# Fitting a minibinder to a DUF7674 domain

This site asks a binder to do two kinds of chemistry at once. It places aromatic and aliphatic side chains, which favor burial, beside acidic ones that cost energy to pull out of water. A binder has to cover the first kind while leaving the second with water or suitable partners.

The target was a DUF7674 domain-containing protein from Alphaproteobacteria, and the starting design was a helical minibinder of 66 residues. All structures and binding outcomes here came from computer models, not measurements.

Target: MLARDDMFTPLLEADPTFLPRWREFLSEWSDEPDDLPLYVALGELAHHIIEMQRAGNTAALQKVFDVVERWHIEGDRYVSEAATIGLLEGIQNILVSGKSSEGVLGSDFEPYFGPETRRWWDKLYRFWDGDTSALQFDT

Starting binder: SRYKKILRALDRKIDKIFEENGGEPDEKTYEVARLLQFIINNKEEFKKILENFDDSTFERILELLK

Predicted starting complex, target first:
Amino acid sequence: MLARDDMFTPLLEADPTFLPRWREFLSEWSDEPDDLPLYVALGELAHHIIEMQRAGNTAALQKVFDVVERWHIEGDRYVSEAATIGLLEGIQNILVSGKSSEGVLGSDFEPYFGPETRRWWDKLYRFWDGDTSALQFDT
Amino acid sequence: SRYKKILRALDRKIDKIFEENGGEPDEKTYEVARLLQFIINNKEEFKKILENFDDSTFERILELLK
């Protein structure tokens, strides 16, 4: 079971190019190291993922989304929720804004999704469309 | 910084709502996460806005986010 404190370990192993952003995050938030705001770090990862897609880094993207699938399957309740509402929603929000995501579509990421990542990605779009029950585990 | 205080408050708010809901995300959790994402995505603009408040107004804003 992956817990909050271990959430980013497999990600940094899968994609070392995120390490500079991760180190900056740790440095910025070092005043309360026992309460790191991981949703801020997930925002950084969402932008990094958009940048990887624009750069055509398909091998790194596959490895990253394999970790995201693992977050959904092996994560505790915090990690699995953060994978959806922190990361997947973060990516969708960047894409809607259009500013830093020109030329990137949500469908560009779908080839990398495992089954749980795809299920929660689709549930987020249902929620966007007004189905507020979509974020429940049983739907 | 004021920017950091806002982001930490929103991160804690997400955790608080989730715990209050027994681990079931709802519309409120989703919307707080979106606000946090919006602030991150507009970092320099929000830093400027936040620095223009007087201290008492900023503390009221911060308290409302808790």
């Amino acid at each position: 079971m992956l817990a909050r404190d271990d959430m980013f370990t497999p990600l940094l192993e899968a994609d070392p190019t995120f390490l500079p952003r991760w180190r900056e995050f740790l440095s910025e938030w070092s005043d309360e190291p026992d309460d790191l705001p991981l949703y801020v770090a997930l925002g950084e990862l969402a932008h990094h993922i958009i940048e990887m897609q624009r750069a055509g880094n398909t091998a790194a993207l596959q490895k990253v989304f394999d970790v995201v699938e693992r977050w959904h399957i092996e994560g505790d309740r915090y990690v699995s929720e953060a994978a959806t509402i922190g990361l997947l929603e973060g990516i969708q929000n960047i894409l809607v804004s259009g500013k830093s995501s020109e030329g990137v579509l949500g469908s560009d990421f779908e080839p990398y999704f495992g089954p749980e990542t795809r299920r929660w990605w689709d549930k987020l779009y249902r929620f966007w469309d007004g189905d507020t029950s979509a974020l429940q585990f049983d739907t | 910084s004021r920017y950091k205080k806002i982001l930490r408050a929103l991160d804690r708010k997400i955790d608080k709502i989730f715990e209050e809901n027994g681990g079931e995300p709802d519309e409120k959790t989703y919307e707080v996460a979106r606000l946090l994402q919006f602030i991150i995505n507009n970092k320099e603009e929000f830093k400027k806005i936040l620095e223009n408040f007087d201290d008492s107004t900023f503390e009221r804003i911060l308290e409302l986010l808790k």

The binder's first helix lay against the target's W29, Y39 and an acidic loop carrying D31, E32 and D35. Its second helix reached the target's H47, I85, N93 and W128. Each variant made one substitution in the incumbent, the best design so far, and was compared with it.

## 1. N41S

N41S, in the binder's second helix, left predicted binding about the same. Serine kept the hydrogen bond that asparagine had made to the target's H47, so either small polar side chain seemed adequate. The starting design remained the incumbent.

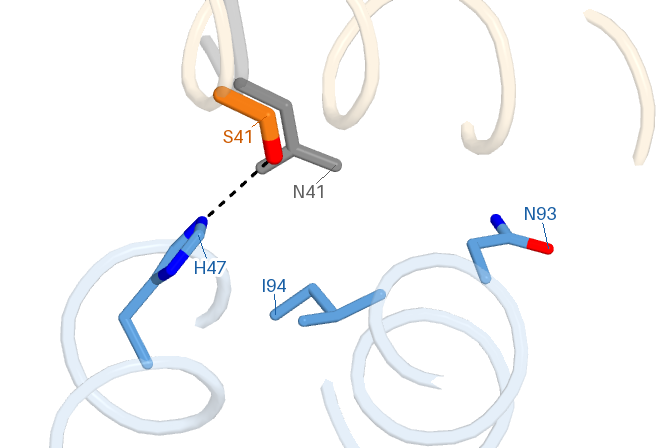
N41S near the target's H47, N93 and I94, with the old side chain gray, the new one orange and target residues blue. Throughout, dashed lines are the polar contacts of just the one model drawn; a bond that most other predictions lack is treated as absent in the text.

## 2. Q37D

By the model, Q37D was about as likely to bind as the incumbent, and it was not adopted. In the second helix, glutamine had touched the target's G90 and hydrogen-bonded to N93 and the I85 backbone. The shorter aspartate kept only the N93 bond, which suggested that the other contacts were dispensable.

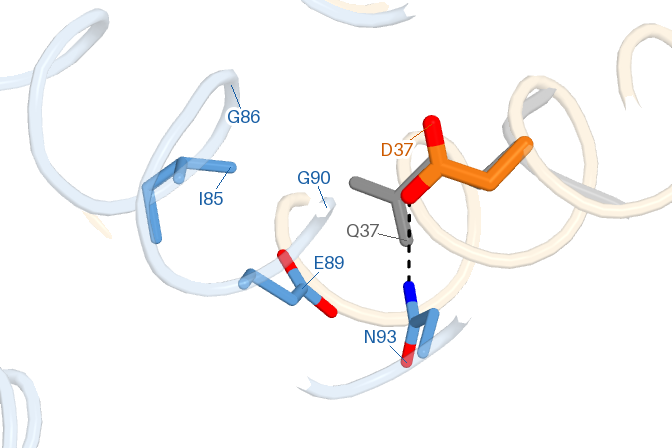
Q37D beside the target's I85, G90 and N93.

## 3. A33L

The A33L variant was predicted to bind more weakly and was discarded. Alanine, in the second helix, had only grazed the target's I85 and E89. Leucine pressed against Y39 and I85, but the binder's Y30 lost contact with the target's W128, and its Q37 with G90. The extra bulk may have nudged the helix out of place.

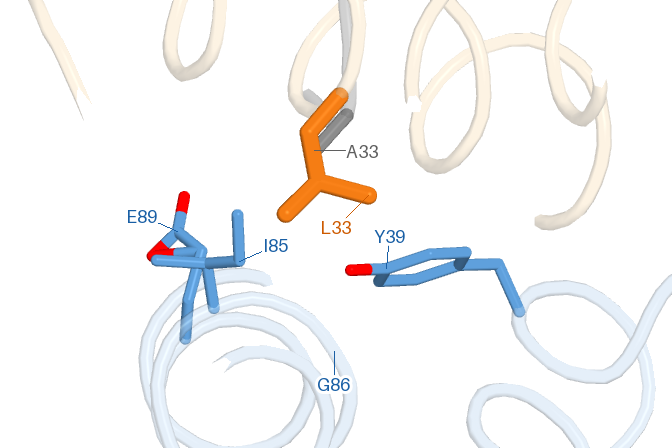
A33L among the target's Y39, I85 and E89.

## 4. F18D

F18D made no appreciable difference to predicted binding and was not kept. This first-helix phenylalanine had rested on the target's R77 and E81. Aspartate gave up that packing and put a negative charge near E81, while the binder's T29 gained a hydrogen bond to E81. The ring was apparently not essential.

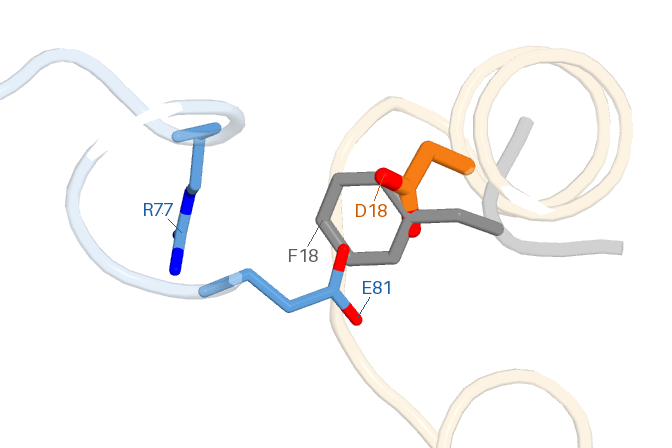
F18D next to the target's R77 and E81.

## 5. R12V

With R12V, the binder was less likely to bind, by the model, so arginine stayed. From the first helix it had formed salt bridges with the target's E32 and D35, whereas valine made no lasting contact. The binder's R8 picked up D35 but let go of D31, which probably left the acidic loop short of positive partners.

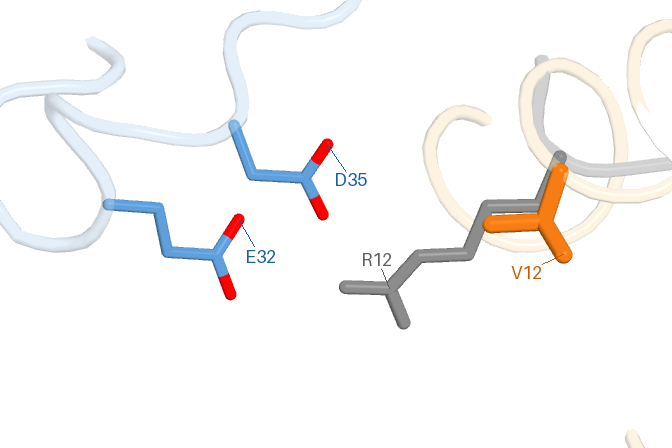
R12V facing the target's E32 and D35.

## 6. F18W

F18W was predicted to bind more weakly and was dropped. Tryptophan kept phenylalanine's packing against the target's R77 and E81, reached Y78 and hydrogen-bonded to E81. Elsewhere, the binder's Y30 came away from the target's W128. The larger ring may have gained local contacts at the expense of the overall fit.

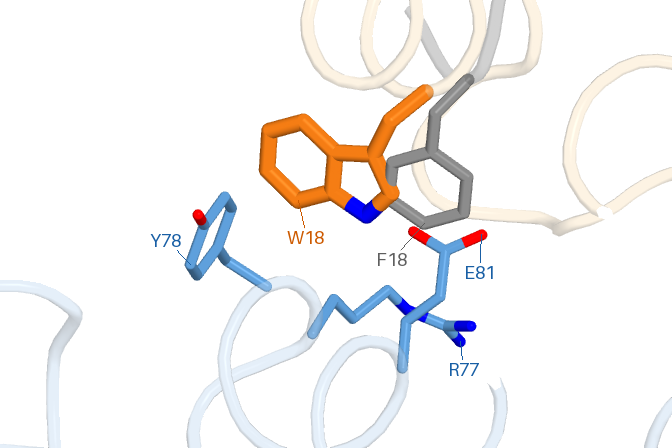
F18W with the target's R77, Y78 and E81.

## 7. R8D

R8D made binding less likely, by the model, and was rejected. This first-helix arginine had formed salt bridges with the target's D31 and E32 and a hydrogen bond to the D35 backbone. Aspartate still touched W29 but lost those polar contacts and sat close to E32. Trading attraction for repulsion was the likely cost.

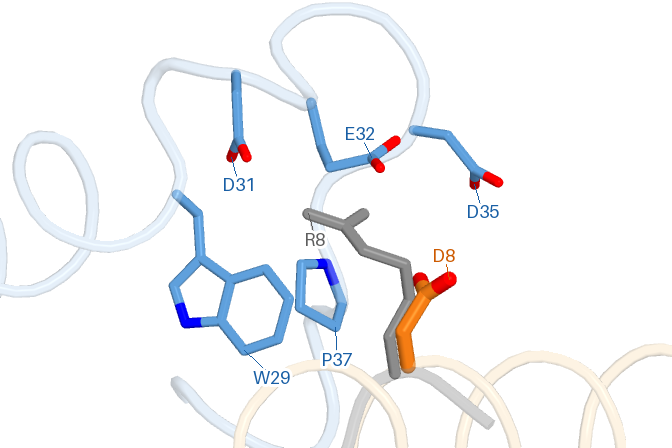
R8D beside the target's W29, D31, E32 and D35.

## 8. D15N

D15N was predicted to bind more tightly and became the incumbent. Aspartate, in the first helix, had formed a salt bridge with the target's R4, while asparagine only brushed R4, Y39 and Y78. The contacts did not explain the gain, though shedding a negative charge may have helped against this acidic target.

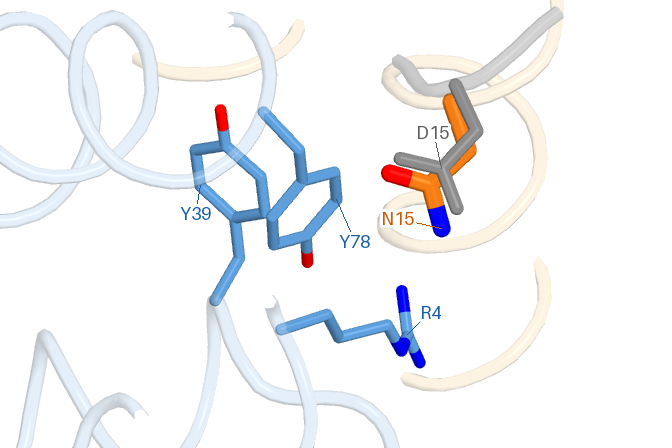
D15N near the target's R4, Y39 and Y78.

## 9. L7W

L7W, in the first helix, was predicted to bind far more weakly, and leucine was retained. Tryptophan lay against the same target residues, W29 and V40. However, the binder's D11 lost its hydrogen bond to the target's Y39 backbone, and its R12 lost the salt bridge to E32. The bulky ring probably displaced the helix.

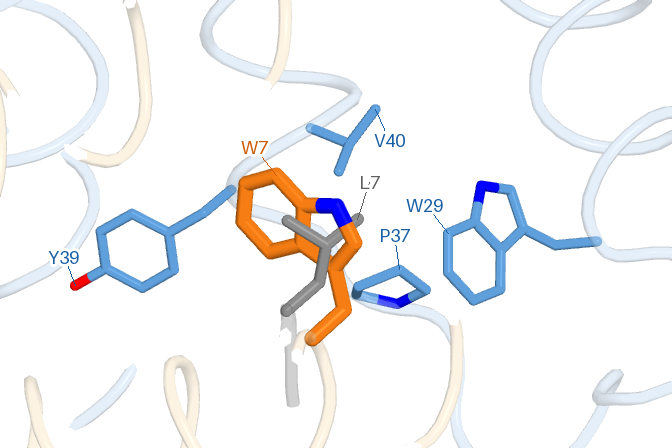
L7W with the target's W29, P37, Y39 and V40, with the old binder laid onto the new pose.

## 10. P25I

Predicted binding held roughly steady with P25I, which was not carried forward. Proline, in the loop after the first helix, had touched the target's E81, and isoleucine added T84, I85, W120 and L135. Meanwhile the binder's Q37 lost its hydrogen bonds to the target's N93 and I85 backbone, so gains and losses may have cancelled.

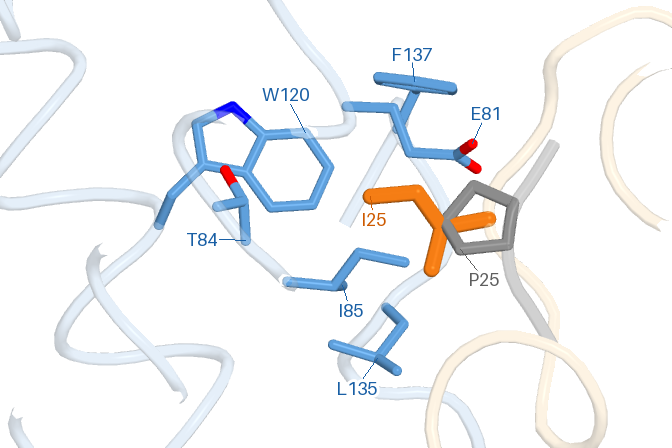
P25I among the target's E81, T84, I85, W120 and L135.

## 11. L7I

By the model, L7I was far less likely to bind, and it was discarded. Isoleucine kept contact with the target's W29 but exchanged V40 for P37, and the binder's R12 again lost its salt bridge to the target's E32. Since an isomer of leucine fared poorly, as tryptophan had, this position seemed to demand a particular shape as well as hydrophobicity.

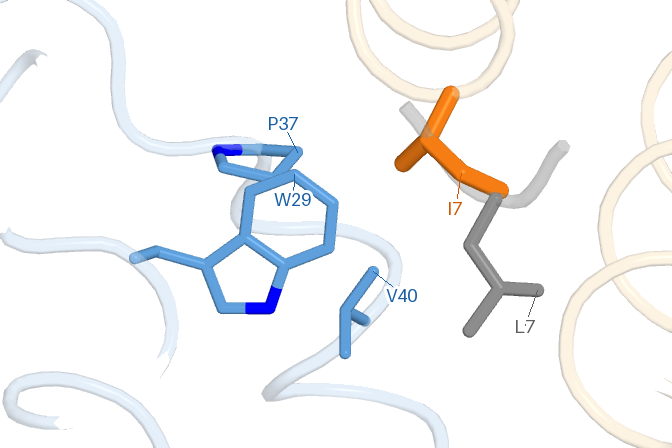
L7I against the target's W29, P37 and V40.

## 12. F18V

F18V was predicted to bind more tightly and joined D15N in the incumbent. Phenylalanine had been lying against the target's R77, Y78 and E81, whereas valine only skimmed E81. The backbone of the binder's G23 gained a hydrogen bond to R77. Given the aspartate and tryptophan results, this spot seemed to prefer a side chain that was both small and uncharged.

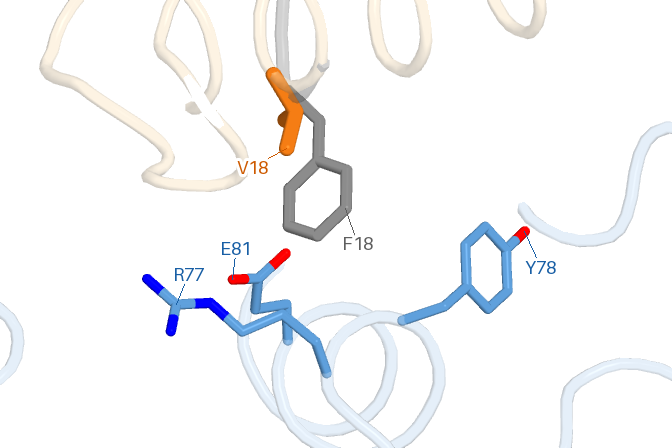
F18V beside the target's R77, Y78 and E81.

## 13. I40Q

The I40Q variant was more likely to bind, by the model, and took over as incumbent with D15N and F18V retained. Isoleucine, in the second helix, had simply rested on the target's V40. Glutamine preserved that contact, reached G43 and hydrogen-bonded to the V40 backbone. It probably helped by combining packing with a polar tip that the target's main chain could use.

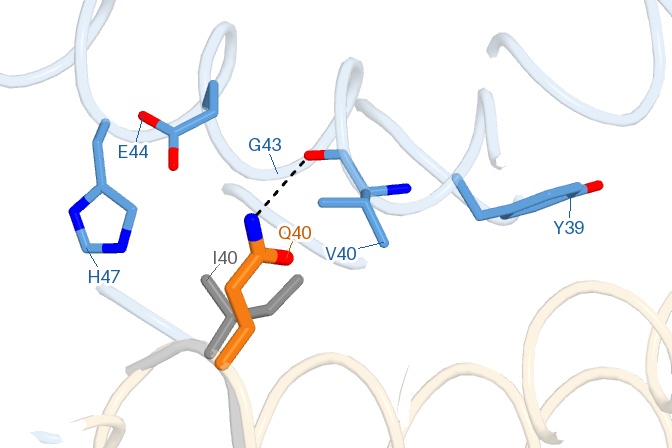
I40Q near the target's V40, G43 and H47.

## 14. A33V

A33V was predicted to bind more weakly, so alanine stayed. Valine turned glancing contacts with the target's I85 and E89 into close packing and added Y39. Yet the binder's Y30 lost contact with I85, and its Q37 lost the hydrogen bond to that residue's backbone. As with leucine, the space appeared too tight for added bulk.

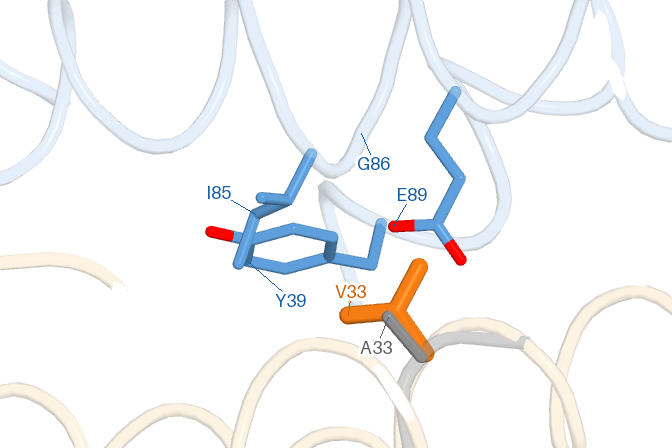
A33V among the target's Y39, I85 and E89.

## 15. I14T

Binding was less likely with I14T, by the model, and the incumbent stood. Threonine sat against the target's Y39, as this first-helix isoleucine had, so the partner alone did not explain the loss. A smaller, more polar side chain may have covered the aromatic ring less well.

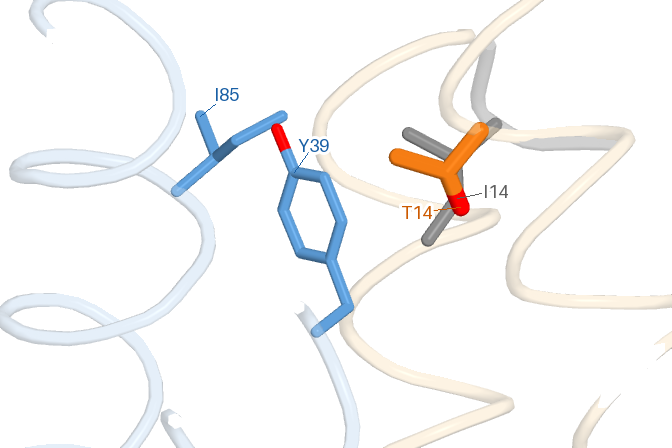
I14T with the target's Y39 and I85.

## 16. G22W

G22W was predicted to bind more weakly and was set aside. The backbone of this loop glycine had hydrogen-bonded to the target's R77, which tryptophan hardly reached. The binder's P25, Q37 and Q40 also lost some packing. Glycine allows backbone angles that other residues resist, and the loop may have depended on them.

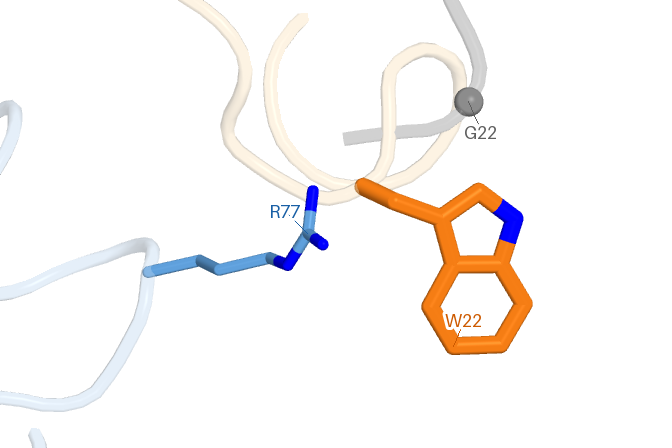
G22W next to the target's R77.

## 17. S56E

S56E was predicted to bind about as tightly as the incumbent and was not adopted. Neither serine nor glutamate at this position in the fourth helix made sustained contact with the target, which probably explained the lack of effect.

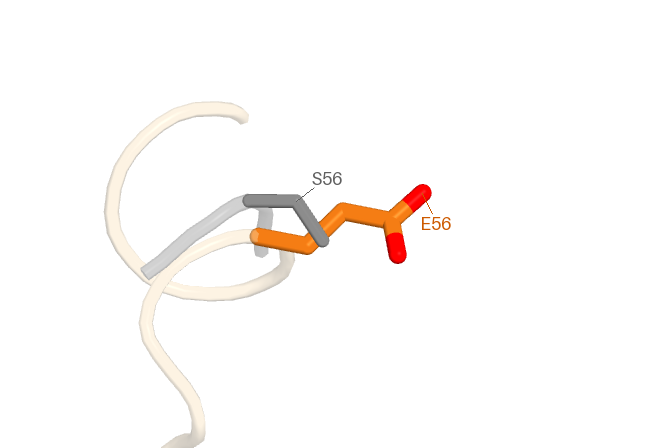
S56E, with no target residue close enough to be drawn.

## What this target wants

The best design carried D15N, F18V and I40Q. By the model, it was far more likely to bind than the starting design, and its interface was predicted with confidence.

Final binder: SRYKKILRALDRKINKIVEENGGEPDEKTYEVARLLQFIQNNKEEFKKILENFDDSTFERILELLK

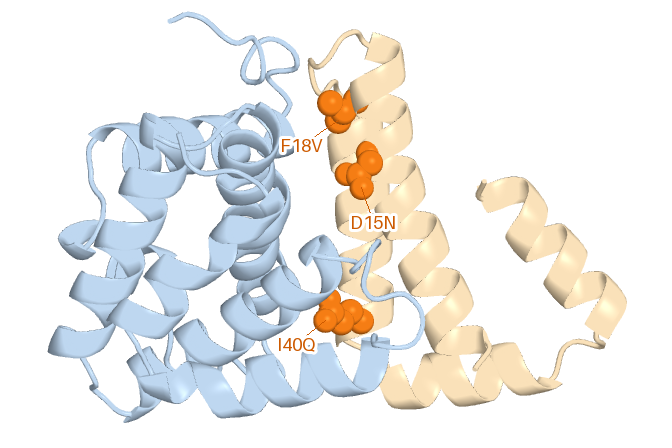
The final complex, with the target pale blue, the binder pale orange and the side chains that differ from the start as orange spheres.

On the binder's first helix, the predictions favored leucine at position 7 against the target's W29 and V40, arginines at 8 and 12 facing the acidic loop, and isoleucine at 14 on Y39. Neutral asparagine was preferred at 15, small valine at 18 and glycine at 22 in the following loop.

On the second helix, they favored alanine at 33 and glutamine at 40, where it could bond to the target's V40 backbone. Polar residues at 37 and 41 served the target's N93 and H47, with some freedom of choice. The binder's Y30 lay against the target's I85, E89, L124 and L135, though it was never varied.

The predictions argued against reshaping position 7, removing positive charge opposite the acidic loop, putting tryptophan at 18 or 22, and enlarging position 33. Side chains that fitted the available space tended to fare better than those that merely touched more of the target.